# Swapping side chains on a minibinder for tubulin-specific chaperone A

A tyrosine sits beside a phenylalanine on the helical surface of tubulin-specific chaperone A from Saprolegniaceae, an aromatic spot amid many charged side chains. This surface is the site for a 90-residue minibinder.

Target sequence: MISEKDLKIKVGVLKRSKKDVGFYEKEKAKQEAKIAAMRDDAKYDDHDIRKQQEVLAETQAMLPESYQRLEAIQQEVEMLLEQIPEGSEWPCIAEARELLHT

Starting binder: GISEEILEAIEKIEEEIKKIVSSEAIAREFNFYFKEFIEYLEEDNKEYALSALKRIMEIFERRKKRGYDEDEIETLEYLLDQLADTVKDQ

Backbone model:
């Protein structure tokens, strides 16, 4: 049976996993917009654009991994919550349920 | 607590990471699992701590074919293996 401290760590992982997906999504959009702006700006050559495309490619590679990580921790936390005795008042339980529904 | 042997190994890894990391994305991936490693290590959960180190090794192994310095990645992997062995022995 999981302890309160162990559940708190798992909820922290869930919280960080959600933040990371949002971060990578925002970075991808920002990097795409930067590349588009560079194409319209004569001071940037093809080499400059290729370097920025490599930055975008790194972000794009992380997105599927970040989604998989989030899904895995969501499922794990859901399973752990089902094992906790009804009526337990650990604060991280309420946080976990909120994170799972948003 | 975390033994001095483990803390020394951690310092070496943090210094080696600085030589390799060229993007915020890969730095963020390292920090994600390294924070997880530290948290589980502090809770004496070796299985989950070692799993986090394995994820770090996988992240950097994939970078060997993407223009990263292979010699530095091999050094990082050696340091991560040494840390994992130290955790297993304690």
């Amino acid at each position: 049976m999981i302890s309160e401290k162990d559940l708190k760590i798992k909820v922290g992982v869930l919280k960080r996993s959600k933040k990371d997906v949002g971060f990578y999504e925002k970075e991808k959009a920002k990097q795409e917009a930067k590349i588009a702006a560079m194409r319209d700006d004569a001071k940037y050559d093809d080499h400059d654009i290729r370097k920025q495309q490599e930055v975008l490619a790194e972000t794009q590679a992380m997105l599927p991994e970040s989604y998989q990580r989030l899904e895995a921790i969501q499922q794990e936390v859901e399973m752990l919550l089902e094992q906790i005795p009804e009526g337990s008042e650990w604060p991280c339980i309420a946080e976990a349920r909120e994170l799972l529904h948003t | 607590g975390i033994s001095e042997e483990i803390l020394e190994a951690i310092e070496k890894i943090e210094e080696e990471i600085k030589k390799i990391v060229s993007s915020e994305a890969i730095a963020r991936e390292f920090n994600f699992y390294f924070k997880e490693f530290i948290e589980y290590l502090e809770e004496d959960n070796k299985e989950y701590a070692l799993s986090a180190l394995k994820r770090i090794m996988e992240i950097f192994e994939r970078r060997k074919k993407r223009g990263y310095d292979e010699d530095e990645i091999e050094t990082l992997e050696y340091l991560l293996d040494q840390l994992a062995d130290t955790v297993k022995d304690q």

Every structure and verdict here comes from computation, with nothing measured in a lab. Each design is compared with the best so far, called the working design. Residues belong to the binder unless marked as the target's.

## Design 1

Problem: What do Arg28Tyr, Glu29Trp and Glu36Phe do in helix 2?

Solution: Predicted affinity is lower, and the binder has no reliable placement. Arg28 loses the charge it paired with target Asp20, and Glu29 the charge it paired with target Arg69. Glu36 had rested on target Val13. Three aromatics may be too bulky here.

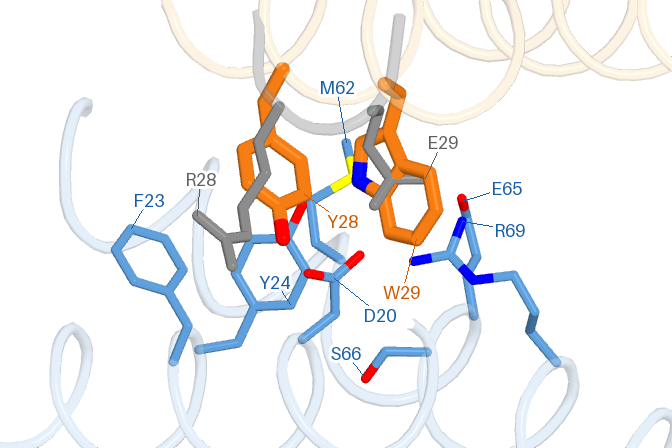
Glu29Trp and Arg28Tyr overlaid on the earlier pose near target Asp20, Tyr24 and Arg69, with old side chains gray, new ones orange and target residues blue. The close-ups each come from a single predicted structure, whose polar contacts are dashed; some don't hold up in repeat predictions, and the text doesn't count them.

## Design 2

Problem: How do Glu29Asn, Phe32Leu and Glu43Asn fare in the same helix?

Solution: They underperform in silico, leaving the pose uncertain. Phe32 had covered target Arg16, Ser17, Asp20 and Arg69, which a smaller leucine may fail to do. The asparagines remove acids beside target Arg69 and Lys5.

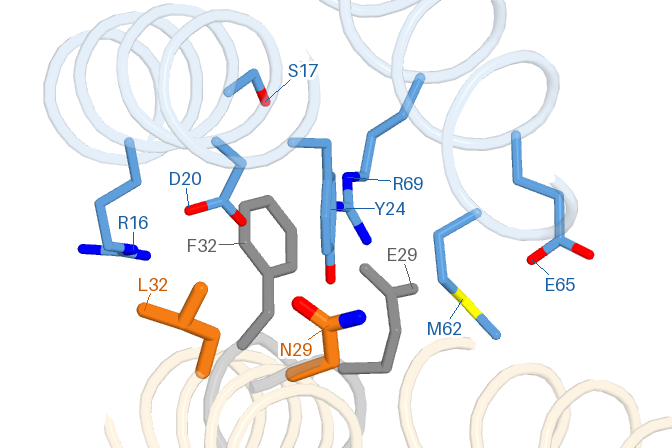
Glu29Asn and Phe32Leu overlaid on the earlier pose near target Arg16, Asp20 and Arg69.

## Design 3

Problem: What follows from Glu15Ala in helix 1, Ser23Gln in the next loop and Lys35Gln in helix 2?

Solution: Predicted affinity rises, and this becomes the working design. Ser23 only grazed target Glu58, whereas the longer Gln23 lies against target Val55 and Glu58. Ile26 also gains contact with that glutamate. Gln35 still rests on target Arg16, without lysine's like charge. Position 15 makes no lasting contact either way. Better reach and less repulsion could both contribute.

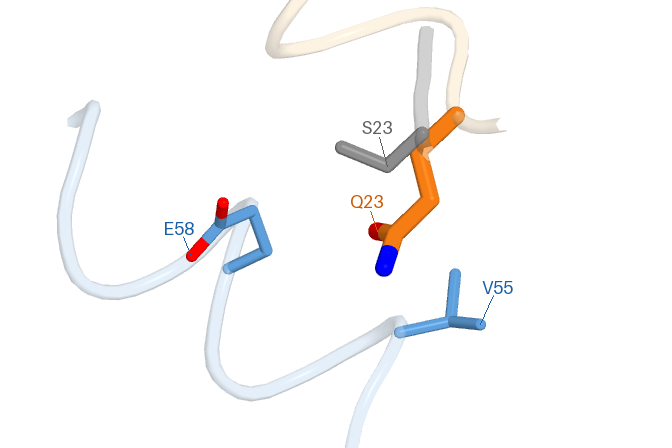
Ser23Gln with target Val55 and Glu58.

## Design 4

Problem: What about Gln23Pro in the loop, with Ala25Ile and Glu29Ser in helix 2?

Solution: Predicted affinity falls sharply, and no dependable pose emerges. Proline lacks glutamine's reach toward target Val55 and Glu58. Isoleucine adds bulk where Ala25's backbone hydrogen-bonded to target Tyr24, and serine cannot form Glu29's salt bridge.

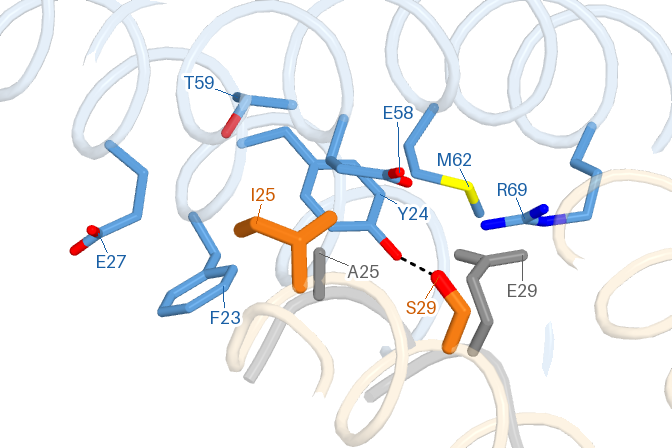
Ala25Ile and Glu29Ser near target Phe23, Tyr24 and Met62.

## Design 5

Problem: How does the binder take Ala25Asp in helix 2, Asn45Tyr in a loop and Arg63Ala in helix 3?

Solution: The set is predicted to be very harmful, with the docking unresolved. Alanine cannot keep Arg63's salt bridge to target Glu58, and Asp25 adds an acid near it, so charge may be the trouble. Asn45 had only brushed target Asp6.

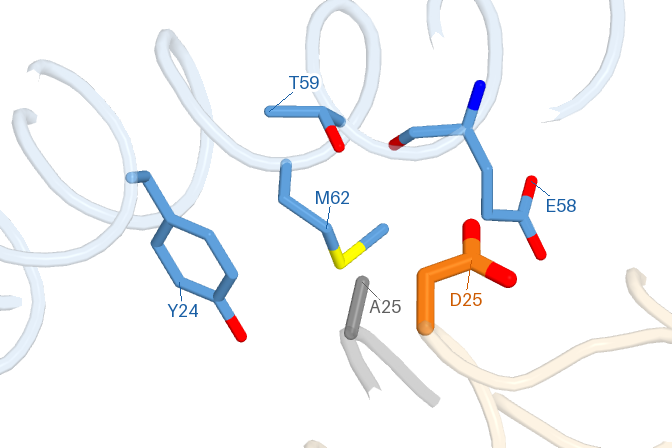
Ala25Asp overlaid on the earlier pose near target Tyr24 and Glu58.

## Design 6

Problem: What comes of Tyr48Ser and Arg62Leu in helix 3, plus Tyr68Glu in the following loop?

Solution: Predicted affinity is far lower, and the complex is poorly defined. Tyr48 had leaned on target Lys10, Arg62 paired with target Glu65, and Tyr68 hydrogen-bonded to target Glu58. The swaps plausibly make the binder too negative for those acids.

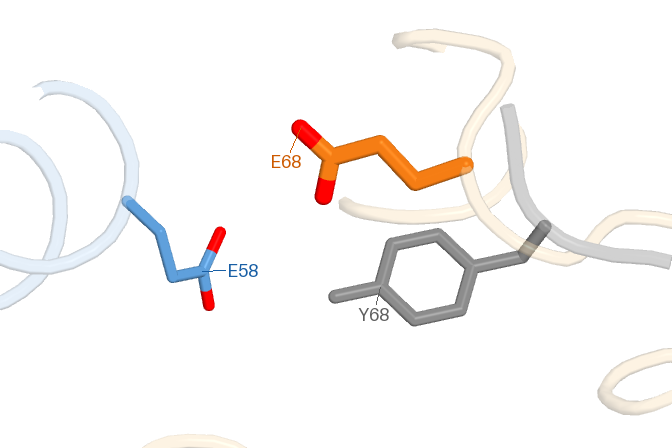
Tyr68Glu with target Glu58.

## Design 7

Problem: How do Phe32Glu, Tyr33Phe and Gln35Tyr play out in helix 2?

Solution: They underperform badly in silico and give no trustworthy pose. Glu32 puts an acid where a ring met target Val13 and Asp20. Phe33 lacks the hydroxyl available for Tyr33's hydrogen bond to target Arg69, and Tyr35 adds bulk beside target Arg16.

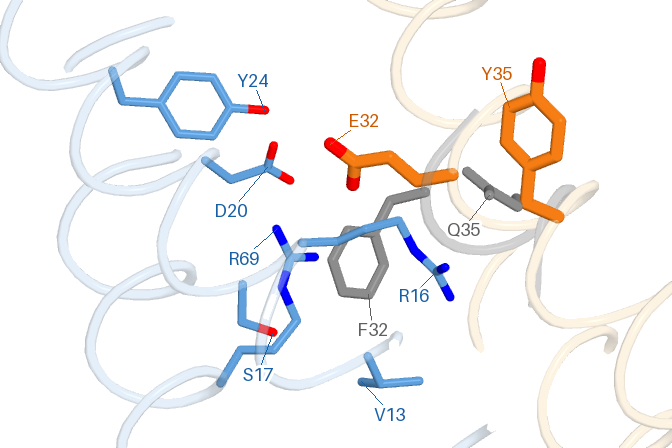
Phe32Glu and Gln35Tyr overlaid on the earlier pose near target Val13, Arg16 and Asp20.

## Design 8

Problem: What happens with Glu29Ala and Glu36Asp in helix 2, and Ala52Thr in helix 3?

Solution: Predicted affinity is much higher, making this the working design. Glu29 had bonded to target Tyr24 and Arg69, but sat close to target Asp20 and Glu65. Alanine removes that like charge and nestles against target Phe23. Asp36 keeps the contact with target Val13 and adds salt bridges to target Arg16 and Arg69. Position 52 stays off the interface.

The binder shifts, gaining hydrogen bonds from Ser22 to target Glu58 and from Gln23 to target Gln31, while Arg28 leaves target Asp20. The acids appear better placed, though no swap is tested alone.

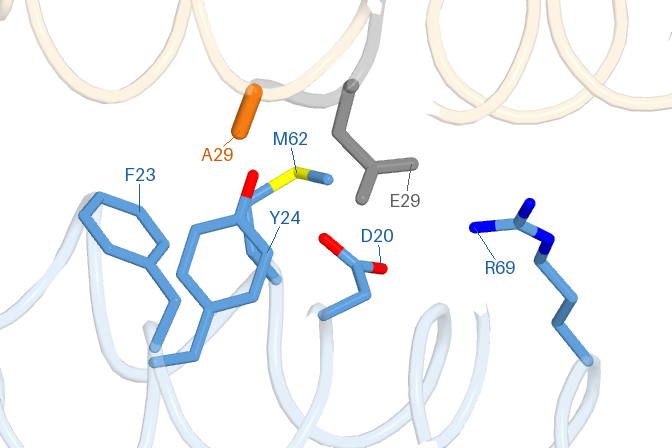
Glu29Ala near target Asp20, Phe23, Tyr24 and Arg69.

## Design 9

Problem: What do the loop swaps Gln23Phe and Asn45Trp do alongside Arg55Lys in helix 3?

Solution: Predicted affinity falls steeply as the pose moves. Gln23 had hydrogen-bonded to target Gln31, Val55, Glu58 and Thr59, but phenylalanine finds no stable partner. Ser22 lets go of target Glu58, and Lys55 loses arginine's contact with target Arg69. Trp45 gains packing against target Asp6 and Ile9, apparently too little to compensate.

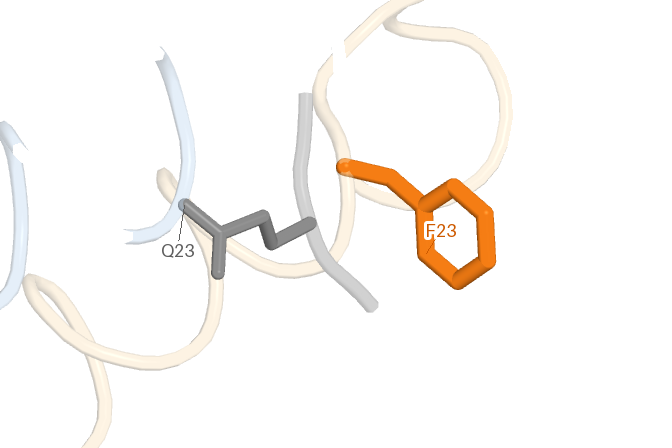
Gln23Phe with the old binder overlaid on the new pose and no target residue near enough to draw.

## Design 10

Problem: How about Val21His and Ser22Tyr in the first loop, with Glu43Trp in helix 2?

Solution: This design underperforms heavily in silico, with no convincing placement. Val21 had skimmed target Glu58 and Ser22 hydrogen-bonded to it, so rings may crowd that spot. Tryptophan cannot keep Glu43's salt bridge to target Lys5.

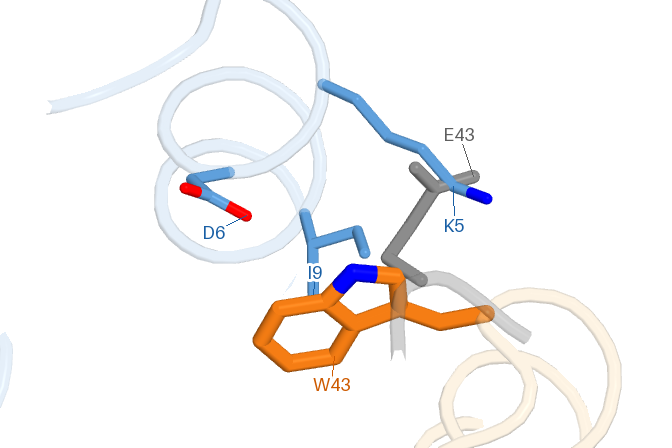
Glu43Trp with target Lys5, Asp6 and Ile9.

## Design 11

Problem: What results from Ile26Leu and Glu43Ser in helix 2, with Tyr68Glu in a loop?

Solution: Predicted affinity is much lower. Leu26 keeps isoleucine's contacts with target Tyr24, Glu58 and Met62, and adds target Thr59. But Ser43 hardly reaches target Lys5 or Ile9, Glu68 loses the hydrogen bond to target Glu58, and Arg62 parts from target Glu65. These polar losses seem to outweigh Tyr48's new bond to target Glu76.

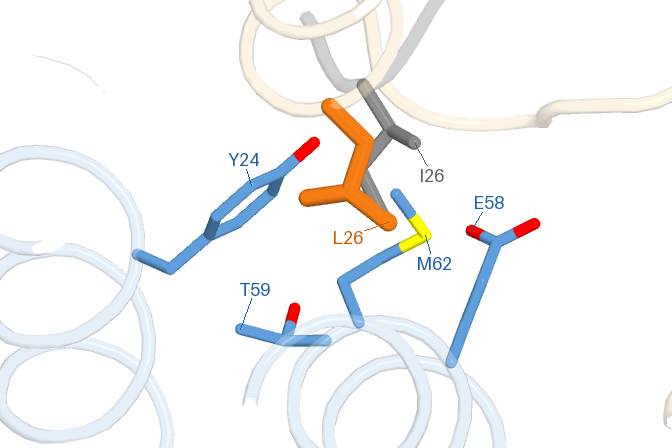
Ile26Leu with target Tyr24, Glu58, Thr59 and Met62.

## Design 12

Problem: Where do Ser22Ala in the loop, Phe32Lys in helix 2 and Arg63Glu in helix 3 lead?

Solution: Predicted affinity drops a long way, and the pose is in doubt. Ala22 has no hydroxyl for target Glu58. Lys32 brings positive charge toward target Arg16, and Glu63 turns a salt bridge with target Glu65 into likely repulsion.

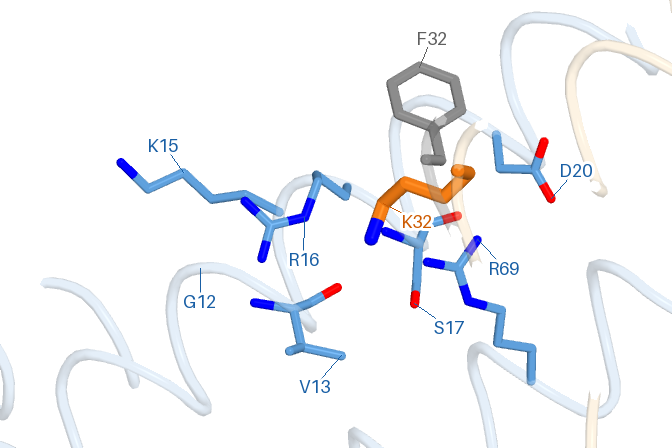
Phe32Lys overlaid on the earlier pose near target Arg16, Asp20 and Arg69.

## Design 13

Problem: What is the effect of Ala25Val and Phe32Asn in helix 2, with Arg63Leu in helix 3?

Solution: The trio is predicted to be strongly harmful, and the binder finds no settled position. Valine enlarges a side chain touching target Phe23. Asparagine offers less surface to target Arg16, Lys19 and Asp20, and leucine cannot make Arg63's bonds to target Glu65 and the backbone of target Ala61.

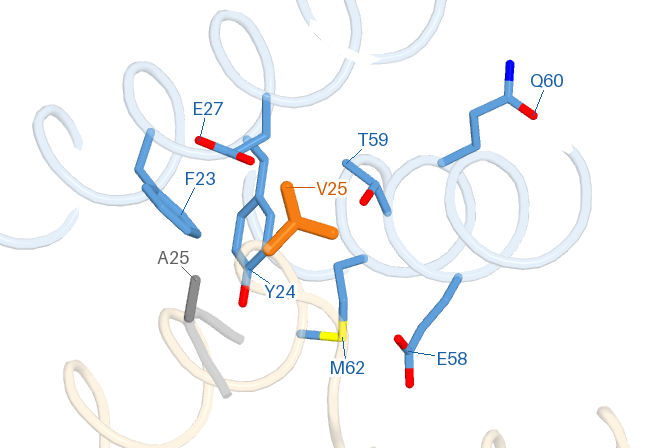
Ala25Val overlaid on the earlier pose near target Phe23 and Tyr24.

## Design 14

Problem: How does Glu43Lys in helix 2 combine with Arg62Gln and Arg63Tyr in helix 3?

Solution: Predicted affinity is far lower, without a credible pose. All three original residues made salt bridges. Lys43 would probably repel target Lys5, while target Glu65 loses its arginine partners.

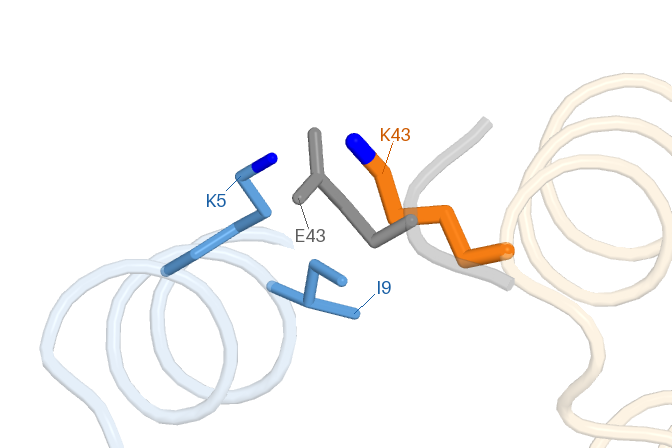
Glu43Lys with target Lys5 and Ile9.

## Design 15

Problem: What do Ala29Arg and Phe32Tyr in helix 2 bring, together with Tyr48Gln in helix 3?

Solution: They underperform by a wide margin in silico, and the placement is unreliable. Arginine may not fit where Ala29 met target Phe23. Tyr32 adds a hydroxyl to a well-packed ring, and Gln48 removes the ring beside target Lys10.

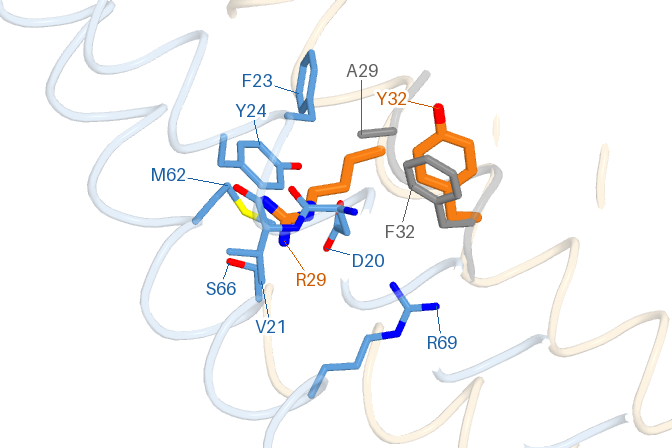
Phe32Tyr and Ala29Arg overlaid on the earlier pose near target Asp20, Phe23 and Arg69.

## Design 16

Problem: How does helix 2 respond to Ala29Gly, Phe30Tyr and Tyr33Asn?

Solution: Predicted affinity falls considerably, and the binder slides. Gly29 trades packing on target Phe23 for a backbone hydrogen bond to target Tyr24. Tyr30 loses phenylalanine's contact with target Met62, and Asn33 scarcely reaches target Arg69. The bonds from Ser22 to target Glu58 and Gln23 to target Gln31 also go, suggesting that this packing helps position the loop.

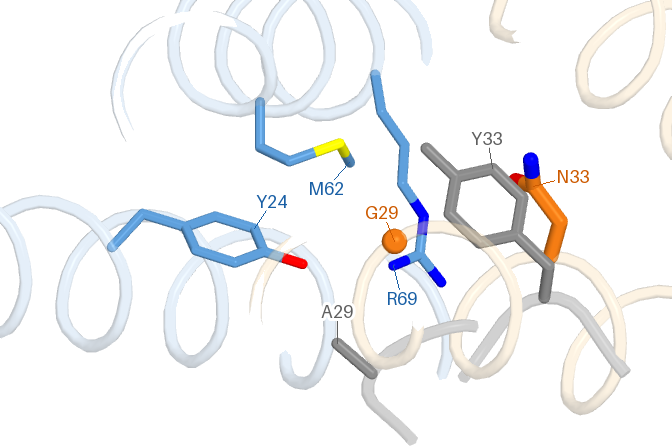
Ala29Gly and Tyr33Asn near target Tyr24, Met62 and Arg69, with the old binder overlaid on the new pose.

## Design 17

Problem: What if Tyr40Trp in helix 2 accompanies Arg62Gln and Arg63Tyr in helix 3?

Solution: Predicted affinity is much lower, and the binder docks differently. Tyr40 lay across target Ile9, Lys10 and Val13, hydrogen-bonding to the lysine. Trp40 instead meets target Gly12, Val13 and Arg16. Gln62 and Tyr63 only skim the surface. Design 14 shares those two swaps, which casts suspicion on the lost bridges to target Glu65.

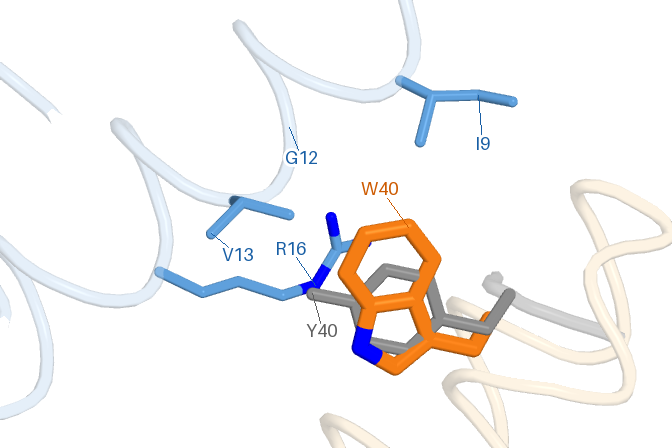
Tyr40Trp near target Ile9, Gly12, Val13 and Arg16, with the old binder overlaid on the new pose.

## Design 18

Problem: What do Ala25Val and Glu39Gln in helix 2 do with Arg55Ala in helix 3?

Solution: The combination is predicted to be very harmful. Val25 still touches target Phe23, but neutral Gln39 loses the salt bridge to target Arg16, and Ala55 meets target Glu65 instead of Arg69. Ala29 leaves target Phe23, and Phe32 leaves target Lys19 and Asp20. New hydrogen bonds from Tyr33 and Tyr48 apparently cannot make up for this.

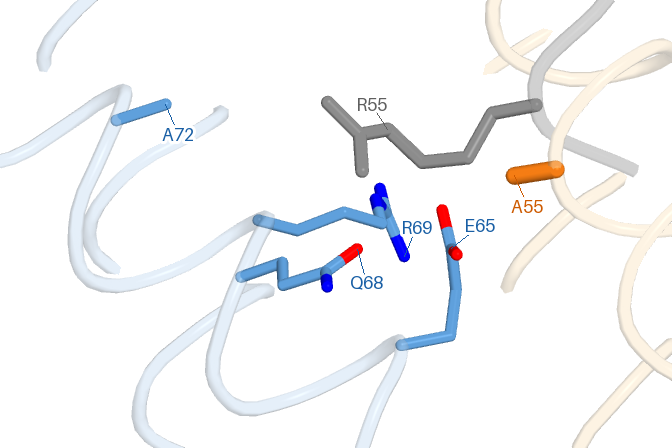
Arg55Ala near target Glu65, Gln68, Arg69 and Ala72.

## What this target wants

Design 8 is the best overall, with a confidently modelled interface and much higher predicted affinity than the start. It carries Glu15Ala, Ser23Gln, Glu29Ala, Lys35Gln, Glu36Asp and Ala52Thr.

Final binder: GISEEILEAIEKIEAEIKKIVSQEAIARAFNFYFQDFIEYLEEDNKEYALSTLKRIMEIFERRKKRGYDEDEIETLEYLLDQLADTVKDQ

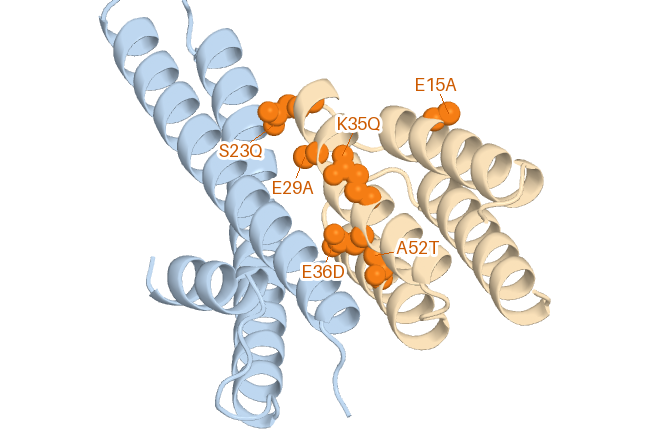
The final complex, with the target pale blue, the binder pale orange and side chains that differ from the start as orange spheres.

Because swaps come in groups, the preferences at single positions are inferences. The predictions favor acids facing the target's basic patch: Asp36 for target Arg16 and Arg69, Glu39 for target Arg16, and Glu43 for target Lys5, with neutral Gln35 alongside. Across the site, they favor Arg62 and Arg63 against target Glu65, and hydrogen-bonding Ser22, Gln23 and Tyr68 around target Glu58.

For packing, they favor small alanines at 25 and 29 against target Phe23, and hydrophobic Ile26, Phe30 and Ile59 on target Met62. Phe32 covers target Arg16, Lys19 and Asp20, and every design that replaces it underperforms in silico. Tyr33 and Arg55 lie against target Arg69, and Tyr40 and Tyr48 against target Lys10.

The predictions argue against bulk or charge at 25 and 29, rings in the loop at 21 to 23, and neutralizing or reversing the charges that face target Lys5, Arg16 and Glu65.